A phenylalanine on a surface loop is the most distinctive residue of this site on a type II toxin-antitoxin system RelE/ParE family toxin from Actinomycetes. The binder is an antibody Fv. Every structure and outcome described here is a model's prediction, and none has been checked by experiment.

Target sequence: MTYRAELSERVLGQLGNFPAEALDALVATMAEVIEYPADPLRTFPTGDPYVRRAEFGGLGLVTYVINDAQQTVTLTDVTWTG

Starting design: VH: QVQLQESGPGLVKPSETLSLTCTVSGFSHVFPAIHWVRQAPGKGLEWLGVIDNLGDKFYNTPFTSRLTISVDTSKNQFSLKLSSVTAADTAVYYCARLTTSDDPHWGQGTLVTVSS VL: EIVLTQSPDFQSVTPKEKVTITCRASQSVGKTLHWYQQKPDQSPKLLIKHASTLLSGIPSRFSGSGSGTDFTLTINSLEAEDAATYYCQQSYSDLLTFGQGTKLEIK

In silico complex, binder last:
Amino acid sequence: MTYRAELSERVLGQLGNFPAEALDALVATMAEVIEYPADPLRTFPTGDPYVRRAEFGGLGLVTYVINDAQQTVTLTDVTWTG
Amino acid sequence: QVQLQESGPGLVKPSETLSLTCTVSGFSHVFPAIHWVRQAPGKGLEWLGVIDNLGDKFYNTPFTSRLTISVDTSKNQFSLKLSSVTAADTAVYYCARLTTSDDPHWGQGTLVTVSS
Amino acid sequence: EIVLTQSPDFQSVTPKEKVTITCRASQSVGKTLHWYQQKPDQSPKLLIKHASTLLSGIPSRFSGSGSGTDFTLTINSLEAEDAATYYCQQSYSDLLTFGQGTKLEIK
Repeated sequence: MTYRAELSERVLGQLGNFPAEALDALVATMAEVIEYPADPLRTFPTGDPYVRRAEFGGLGLVTYVINDAQQTVTLTDVTWTG
Repeated sequence: QVQLQESGPGLVKPSETLSLTCTVSGFSHVFPAIHWVRQAPGKGLEWLGVIDNLGDKFYNTPFTSRLTISVDTSKNQFSLKLSSVTAADTAVYYCARLTTSDDPHWGQGTLVTVSS
Repeated sequence: EIVLTQSPDFQSVTPKEKVTITCRASQSVGKTLHWYQQKPDQSPKLLIKHASTLLSGIPSRFSGSGSGTDFTLTINSLEAEDAATYYCQQSYSDLLTFGQGTKLEIK
């Protein structure tokens, strides 16, 4: 089963300030991450087993929550330093 | 253009603390998670642990009582300390960006010998 | 802990022959199984990610297959520079593990 990505209201607000290359990189990264959302070679664990982070575009970090029952990955925070 | 370079003493006495530094260059903004892996002479690869640039870390189970991994983001440096070493800790130590993205990197490795 | 067992431990092979190396996981790892090559006195090099995806710059004579617990690395026509030790590695768990390695030598 393939997970689908969802955006929290917080992330929707954050993305309004991102340049186009950051948005493109985030989309590409999430398309990759949802195949294996808990893989530690593409994502990093937090103290919560259902919350992980991933780097995107060399300048960004995304935090997301995995829900196995719903088969969703919900983005809860994004940062972009460029 | 990412480069990782391990440094530290080549010789450590038994019961002392092994201390290594990994200097990371070619990153401008977001530090990747850095893994530590070792390889005893003539033996296989052994994963030790990982730390990210936020300081979150995860250790391989046998090392939880002896291993400390840390990061100094102001210096782009990652550090490993292994306490109470024995001859069994003699190995080449690597720091690595283990990733399935397009840019995996390993340092060249540094040999640490534990001997009286 | 997910244990990866490779077979064989060692193989002496003639150039141009097909080489097959196996990796068996103690529990299912889906497709999150990767293959590394390590030449003497060098750092490991990632060859294949996610069981079967070749990294850029890796010769097409290398291929990988498998899912779950049983995985295979194949070198279709061995070349002299392929003499190395090969490791499988899983990333299904946050506690990463490597197989014990398979050493290939040229006859």

Numbering is sequential along each chain. Binder residues carry VH or VL, and all others belong to the target. At the start, VH Ala33 and CDR-H2 gather around Phe44, CDR-H3 hydrogen-bonds to the backbone of Leu41, and the VL loops cover Tyr36, Asp39 and Pro40.

## VH H29Y and VL L95T

With VH H29Y in CDR-H1 and VL L95T in CDR-L3, the variant is predicted to bind more tightly than the starting design. VH His29 rests against Leu59 and Thr81, whereas the tyrosine only grazes Gly58. VL position 95 has no lasting contact in either form, so the contacts do not explain the gain. Both changes are kept.

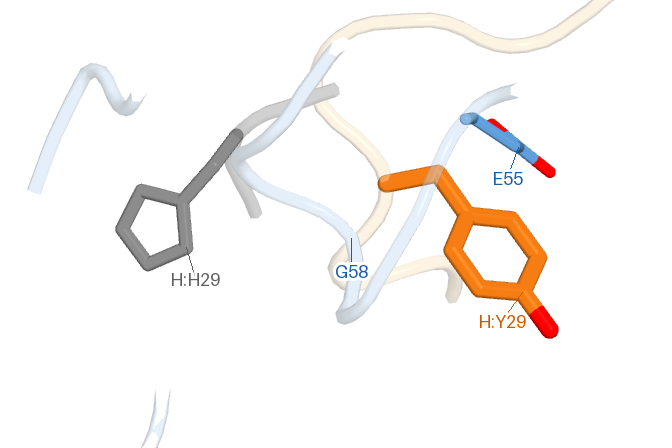
VH H29Y near Glu55 and Gly58, with the old binder laid onto the new pose, the old side chain gray, the new one orange and target residues blue. Dashes in these pictures mark polar contacts in a single prediction; the text counts only contacts that most of the models share.

## VL S91V

VL S91V, in CDR-L3, is predicted to diminish binding sharply. The serine hydrogen-bonds to Asp39 and sits against Pro40 and Leu41, while the valine variant cannot be placed reliably. Valine has no hydroxyl to offer the carboxylate, which may account for the loss. Serine stays.

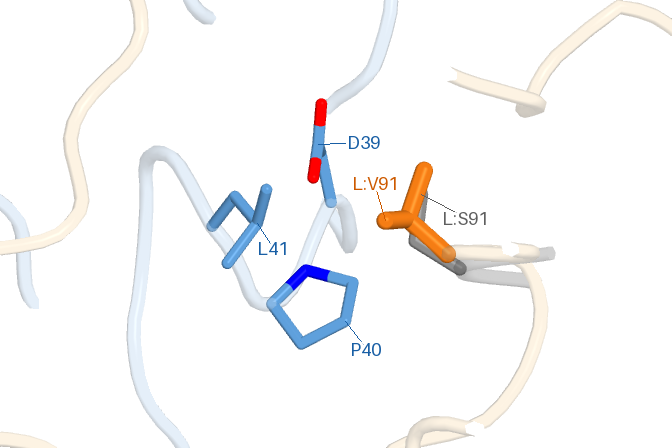
VL S91V beside Asp39, Pro40 and Leu41.

## VH T99I

Predicted affinity is much lower with VH T99I in CDR-H3. The threonine hydrogen-bonds to the Leu41 backbone, and with isoleucine no dependable pose emerges. Both side chains are beta-branched, so the missing hydroxyl is a plausible cause. The change is dropped.

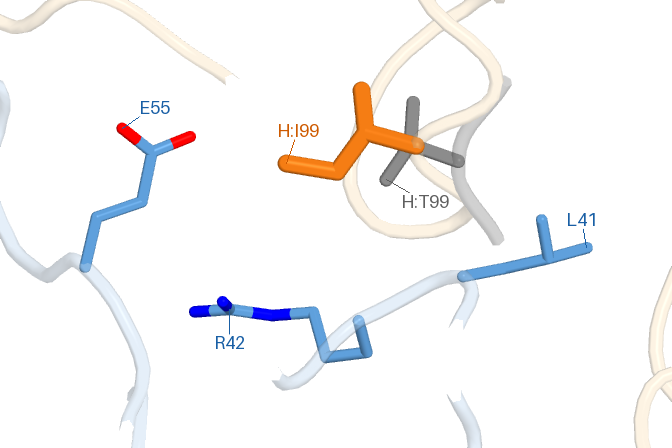
VH T99I with Leu41, Arg42 and Glu55.

## VH F31L and S101G

Pairing VH F31L in CDR-H1 with VH S101G in CDR-H3 gives a far poorer predicted binder. Before and after, VH position 31 only brushes Glu55, and VH position 101 lightly meets Glu32 and Arg42. The contacts leave the drop unexplained, though a lost ring or a flexible glycine could unsettle the loops. Neither change is kept.

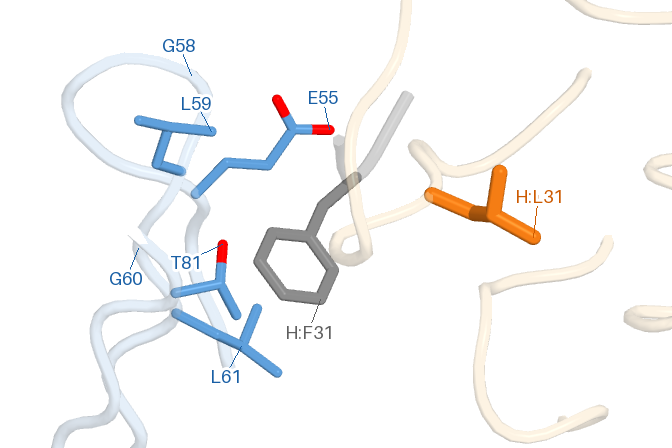
VH F31L near Glu55, Gly58 to Leu61, and Thr81.

## VH S28N and VL H50F

Computed binding goes down with VH S28N in CDR-H1 and VL H50F in CDR-L2. Phenylalanine preserves the histidine's contact with Tyr36 but cannot make its hydrogen bond to Asp39, which now bonds to VH Thr100. VL His34 leaves Leu41, and VH Asn28 loses the serine's faint contact with Gly58 and Leu59. A nonpolar ring beside Asp39 may be the cost, but the changes are not separated. Both are discarded.

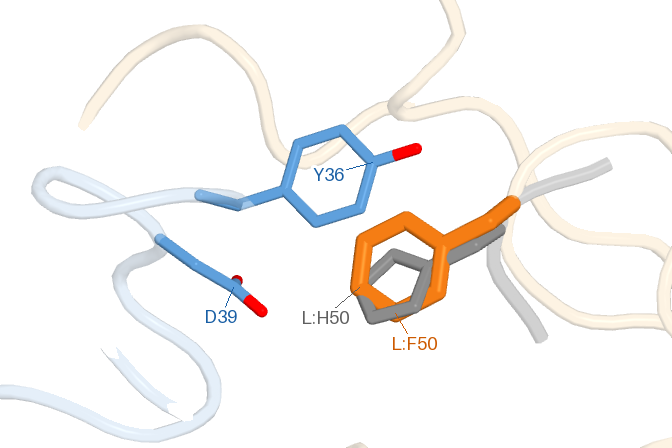
VL H50F next to Tyr36 and Asp39.

## VH V30Y and F31W

VH V30Y and F31W, both in CDR-H1, leave predicted affinity about the same. VH Val30 lies against Gly58 and Leu59, with a backbone hydrogen bond to Gly58. Tyrosine loses that bond but spreads over Glu55, Leu59, Gly60, Leu61 and Thr81, while VH Trp31 finds no stable partner. The VH Arg97 salt bridge to Glu55 and the VL Leu96 contact with Pro40 disappear, so gains and losses may cancel. The best design so far stands.

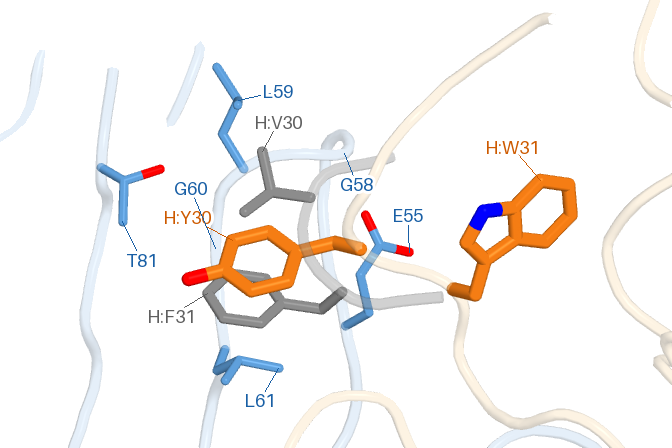
VH V30Y and F31W with Glu55, Gly58 to Leu61, and Thr81.

## VH V30W

VH V30W makes little difference to computed binding. Tryptophan gives up the valine's packing and backbone bond and merely skims Glu55, Gly58 and Leu59. Bulk alone seems to add nothing here, and the change is not adopted.

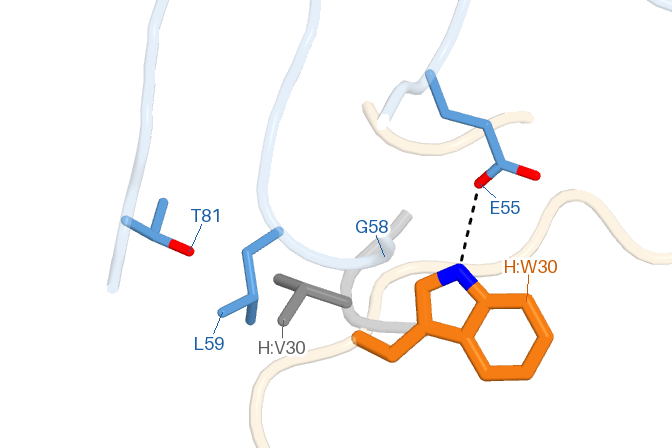
VH V30W near Glu55, Gly58, Leu59 and Thr81.

## VL S91D

The VL S91D variant is predicted to bind far more weakly, and its pose is uncertain. Where serine hydrogen-bonds to Asp39, aspartate would bring two negative charges together beside nonpolar Pro40 and Leu41. That is probably unfavorable, and serine is retained.

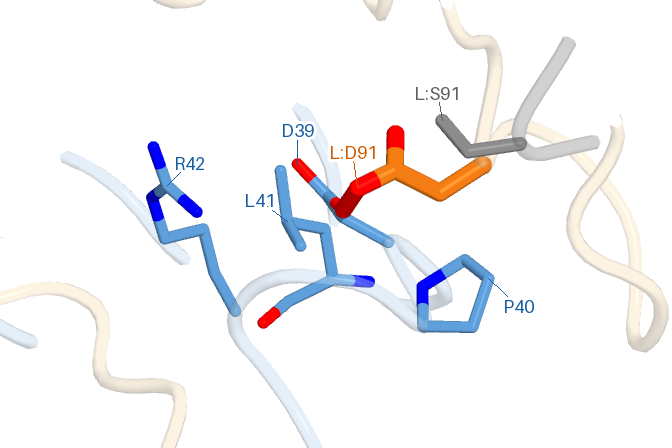
VL S91D with Asp39, Pro40, Leu41 and Arg42.

## VL D94R

VL D94R, a charge reversal in CDR-L3, is predicted to boost binding. The aspartate touches Pro45 and forms a salt bridge with Arg52, whereas arginine lies against Pro40 in a shifted pose. VH Val30 and VH Asn53 replace VH Ala33 and VH Asp52 on Phe44, VH Val30 leaves Leu59, and VH Tyr29 reaches Leu61. The new arrangement apparently outweighs the lost salt bridge, and the change is carried forward.

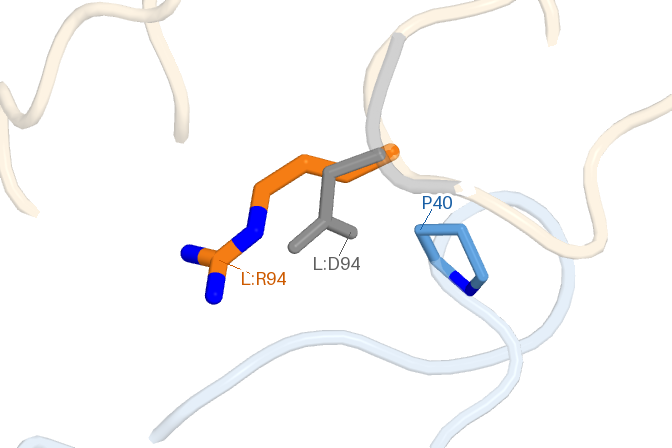
VL D94R beside Pro40, with the old binder laid onto the new pose.

## VL K49E and Y92H

With VL K49E in the framework and VL Y92H in CDR-L3, computed binding goes down steeply. VL Lys49 forms a salt bridge with Glu32, although it is also near Arg42, and VL Tyr92 holds Tyr36 through packing and a backbone hydrogen bond. The variant has no trustworthy pose. Repulsion from Glu32 or a smaller ring on Tyr36 could be responsible, and neither change is kept.

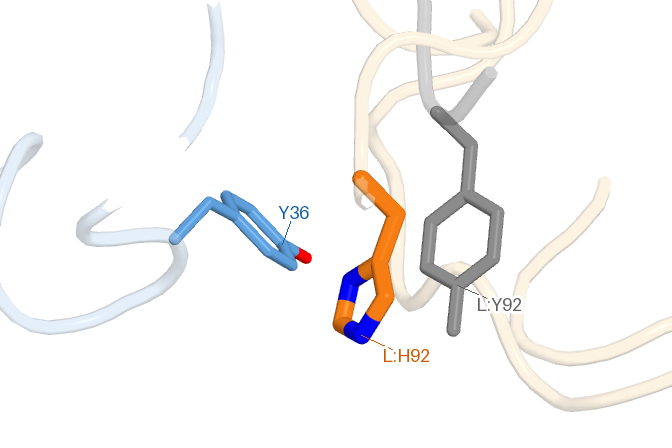
VL Y92H next to Tyr36.

## VH D52T and D102H

VH D52T in CDR-H2 and VH D102H in CDR-H3 together make a better predicted binder. Threonine settles against Pro45, which the aspartate hardly reaches, and histidine removes a negative charge near Glu55. The pose moves: VH Ala33 returns to Phe44, VH Val50 meets Pro45 and VH Asp56 meets Thr46, while VH Tyr29 and VH Val30 lose packing. Closer fit and reduced repulsion may both contribute. This becomes the best design so far.

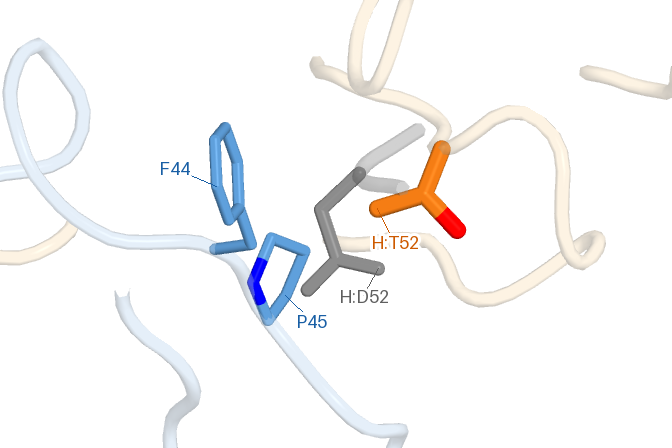
VH D52T with Phe44 and Pro45, the old binder laid onto the new pose.

## VH V30T, P32K and F58Y

After VH V30T and P32K in CDR-H1 and VH F58Y in CDR-H2, predicted affinity is higher. VH Val30 by now only grazes Glu55, and threonine restores the backbone bond to Gly58. VH Tyr58 sits more closely on Pro45 than phenylalanine does, though VH Lys32 loses most of the proline's contact with Phe44. VH Tyr29 gains Gly58, and VH Phe31 gains Leu59 and Gly60, suggesting a better-seated CDR-H1. No single change can be credited, and all three are kept.

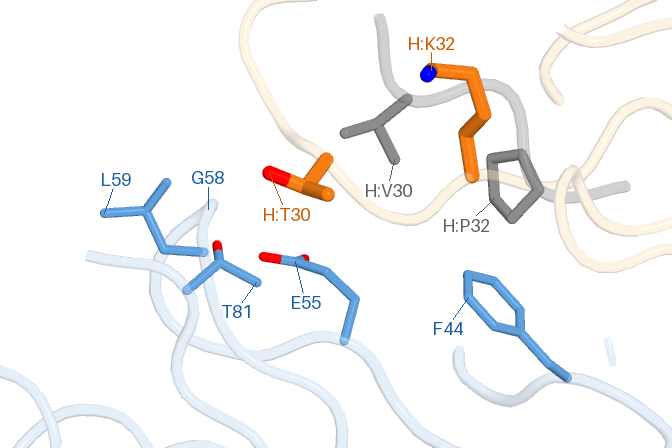
VH V30T and P32K among Phe44, Glu55, Gly58, Leu59 and Thr81.

## VL L96Y

VL L96Y, in CDR-L3, yields a much poorer predicted binder. Leucine nestles against Pro40 and Leu41, while the tyrosine variant finds no convincing placement. A larger, more polar side chain may not fit this nonpolar spot, and leucine stays.

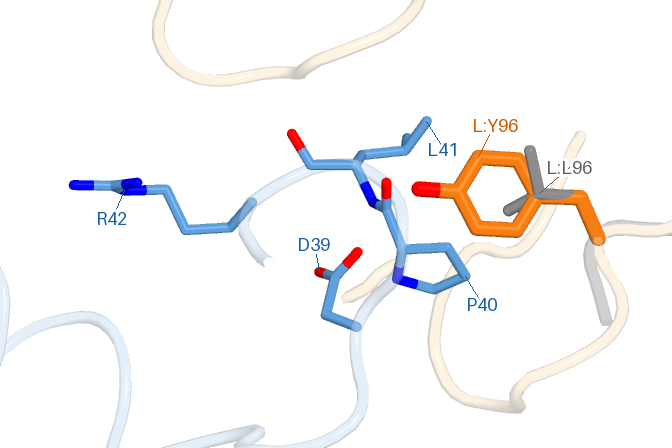
VL L96Y near Asp39 to Arg42, with the variant laid onto the earlier design's pose.

## VH Y29E and T99Y with VL S91Y

A variant carrying VH Y29E, VH T99Y and VL S91Y is predicted to bind more weakly. VH Tyr99 trades the hydrogen bond to Leu41 for one to Arg42 and leans on Arg42 and Phe44. VL Tyr91 covers Ala38, Asp39 and Pro40 but lacks the serine's hydrogen bond. VH Glu29 leaves Gly58 and just reaches Glu55. The shifted pose accommodates both rings and adds contacts elsewhere, but CDR-H1 loses its hold on Gly58 to Gly60. The new packing seems insufficient compensation, and the changes are dropped.

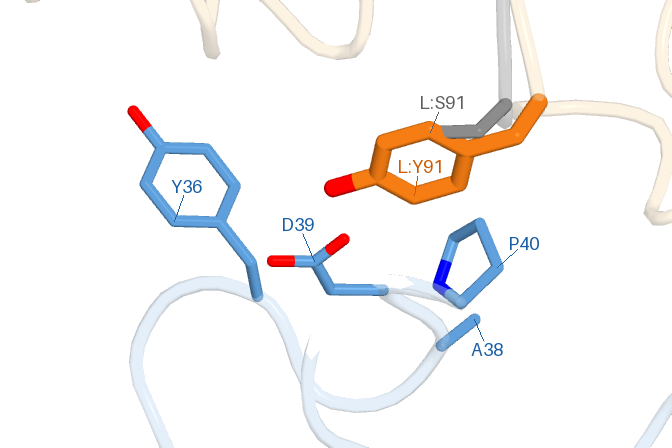
VL S91Y with Tyr36, Ala38, Asp39 and Pro40, the old binder laid onto the new pose.

## VH A33V and H102D with VL R94D

VH A33V in CDR-H1, combined with the reversions VH H102D and VL R94D, is predicted to diminish binding greatly. Valine touches Phe44 as alanine does. VH Asp102 loses the hydrogen bond that histidine now makes to Glu55. VL Asp94 recovers Pro45 and the Arg52 salt bridge, but gives up the arginine's contacts with Ala38 and Pro49, including a bond to the Pro49 backbone. VH packing on Pro40, Pro45 and Thr46 also recedes, despite gains at Tyr36 and Thr81. The returning aspartates are plausible causes, although the valine cannot be excluded. None of the changes is kept.

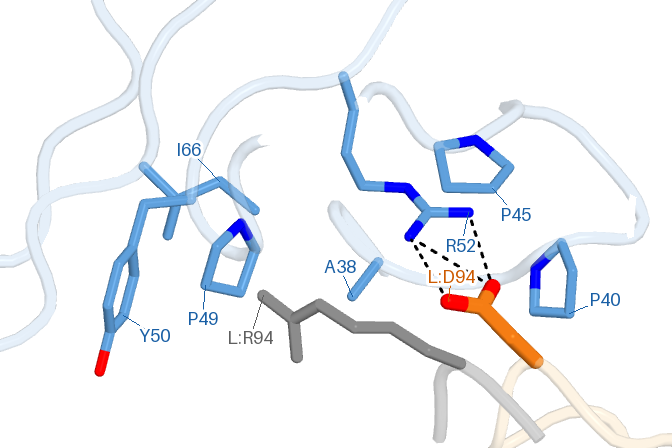
VL R94D with Ala38, Pro40, Pro45, Pro49 and Arg52.

## The resulting design and the site

The best design overall carries VH H29Y, V30T, P32K, D52T, F58Y and D102H, with VL D94R and L95T. It is predicted to bind far more tightly than the start, and its interface is modelled with confidence.

Final design: VH: QVQLQESGPGLVKPSETLSLTCTVSGFSYTFKAIHWVRQAPGKGLEWLGVITNLGDKYYNTPFTSRLTISVDTSKNQFSLKLSSVTAADTAVYYCARLTTSHDPHWGQGTLVTVSS VL: EIVLTQSPDFQSVTPKEKVTITCRASQSVGKTLHWYQQKPDQSPKLLIKHASTLLSGIPSRFSGSGSGTDFTLTINSLEAEDAATYYCQQSYSRTLTFGQGTKLEIK

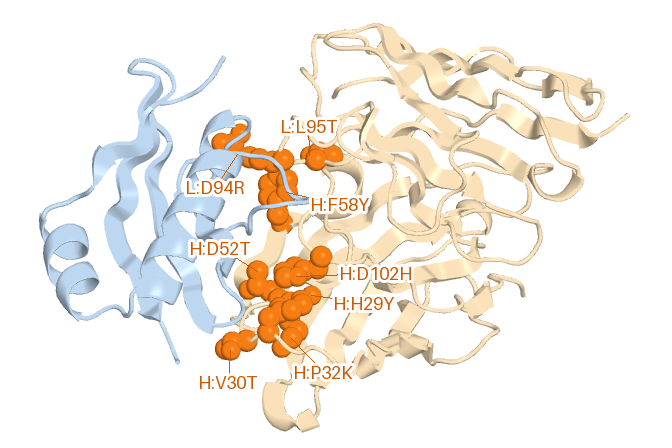
The final complex, with the target pale blue, the binder pale orange and side chains that differ from the start as orange spheres.

The predictions favor small hydroxyl side chains against the Asp39 to Leu41 loop: VL Ser91 for Asp39 and VH Thr99 for the Leu41 backbone. VH Thr100 adds a backbone bond, aliphatic VL Leu96 covers Pro40 and Leu41, and aromatic VL Tyr92 meets Tyr36. Phe44 and Pro45 suit the uncharged surface of VH Ala33, Val50, Thr52 and Tyr58. VH Thr30 and VH Phe31 hold Gly58 to Leu61, and large rings at VH position 30 bring no predicted gain.

Arginine is favored over aspartate at VL position 94, despite nearby Arg52. Aspartate at VH positions 52 and 102 also looks worth avoiding, though that evidence comes from combined changes. Above all, the predictions argue against giving up the hydrogen bonds of VL Ser91 and VH Thr99, or placing a tyrosine at VL position 96.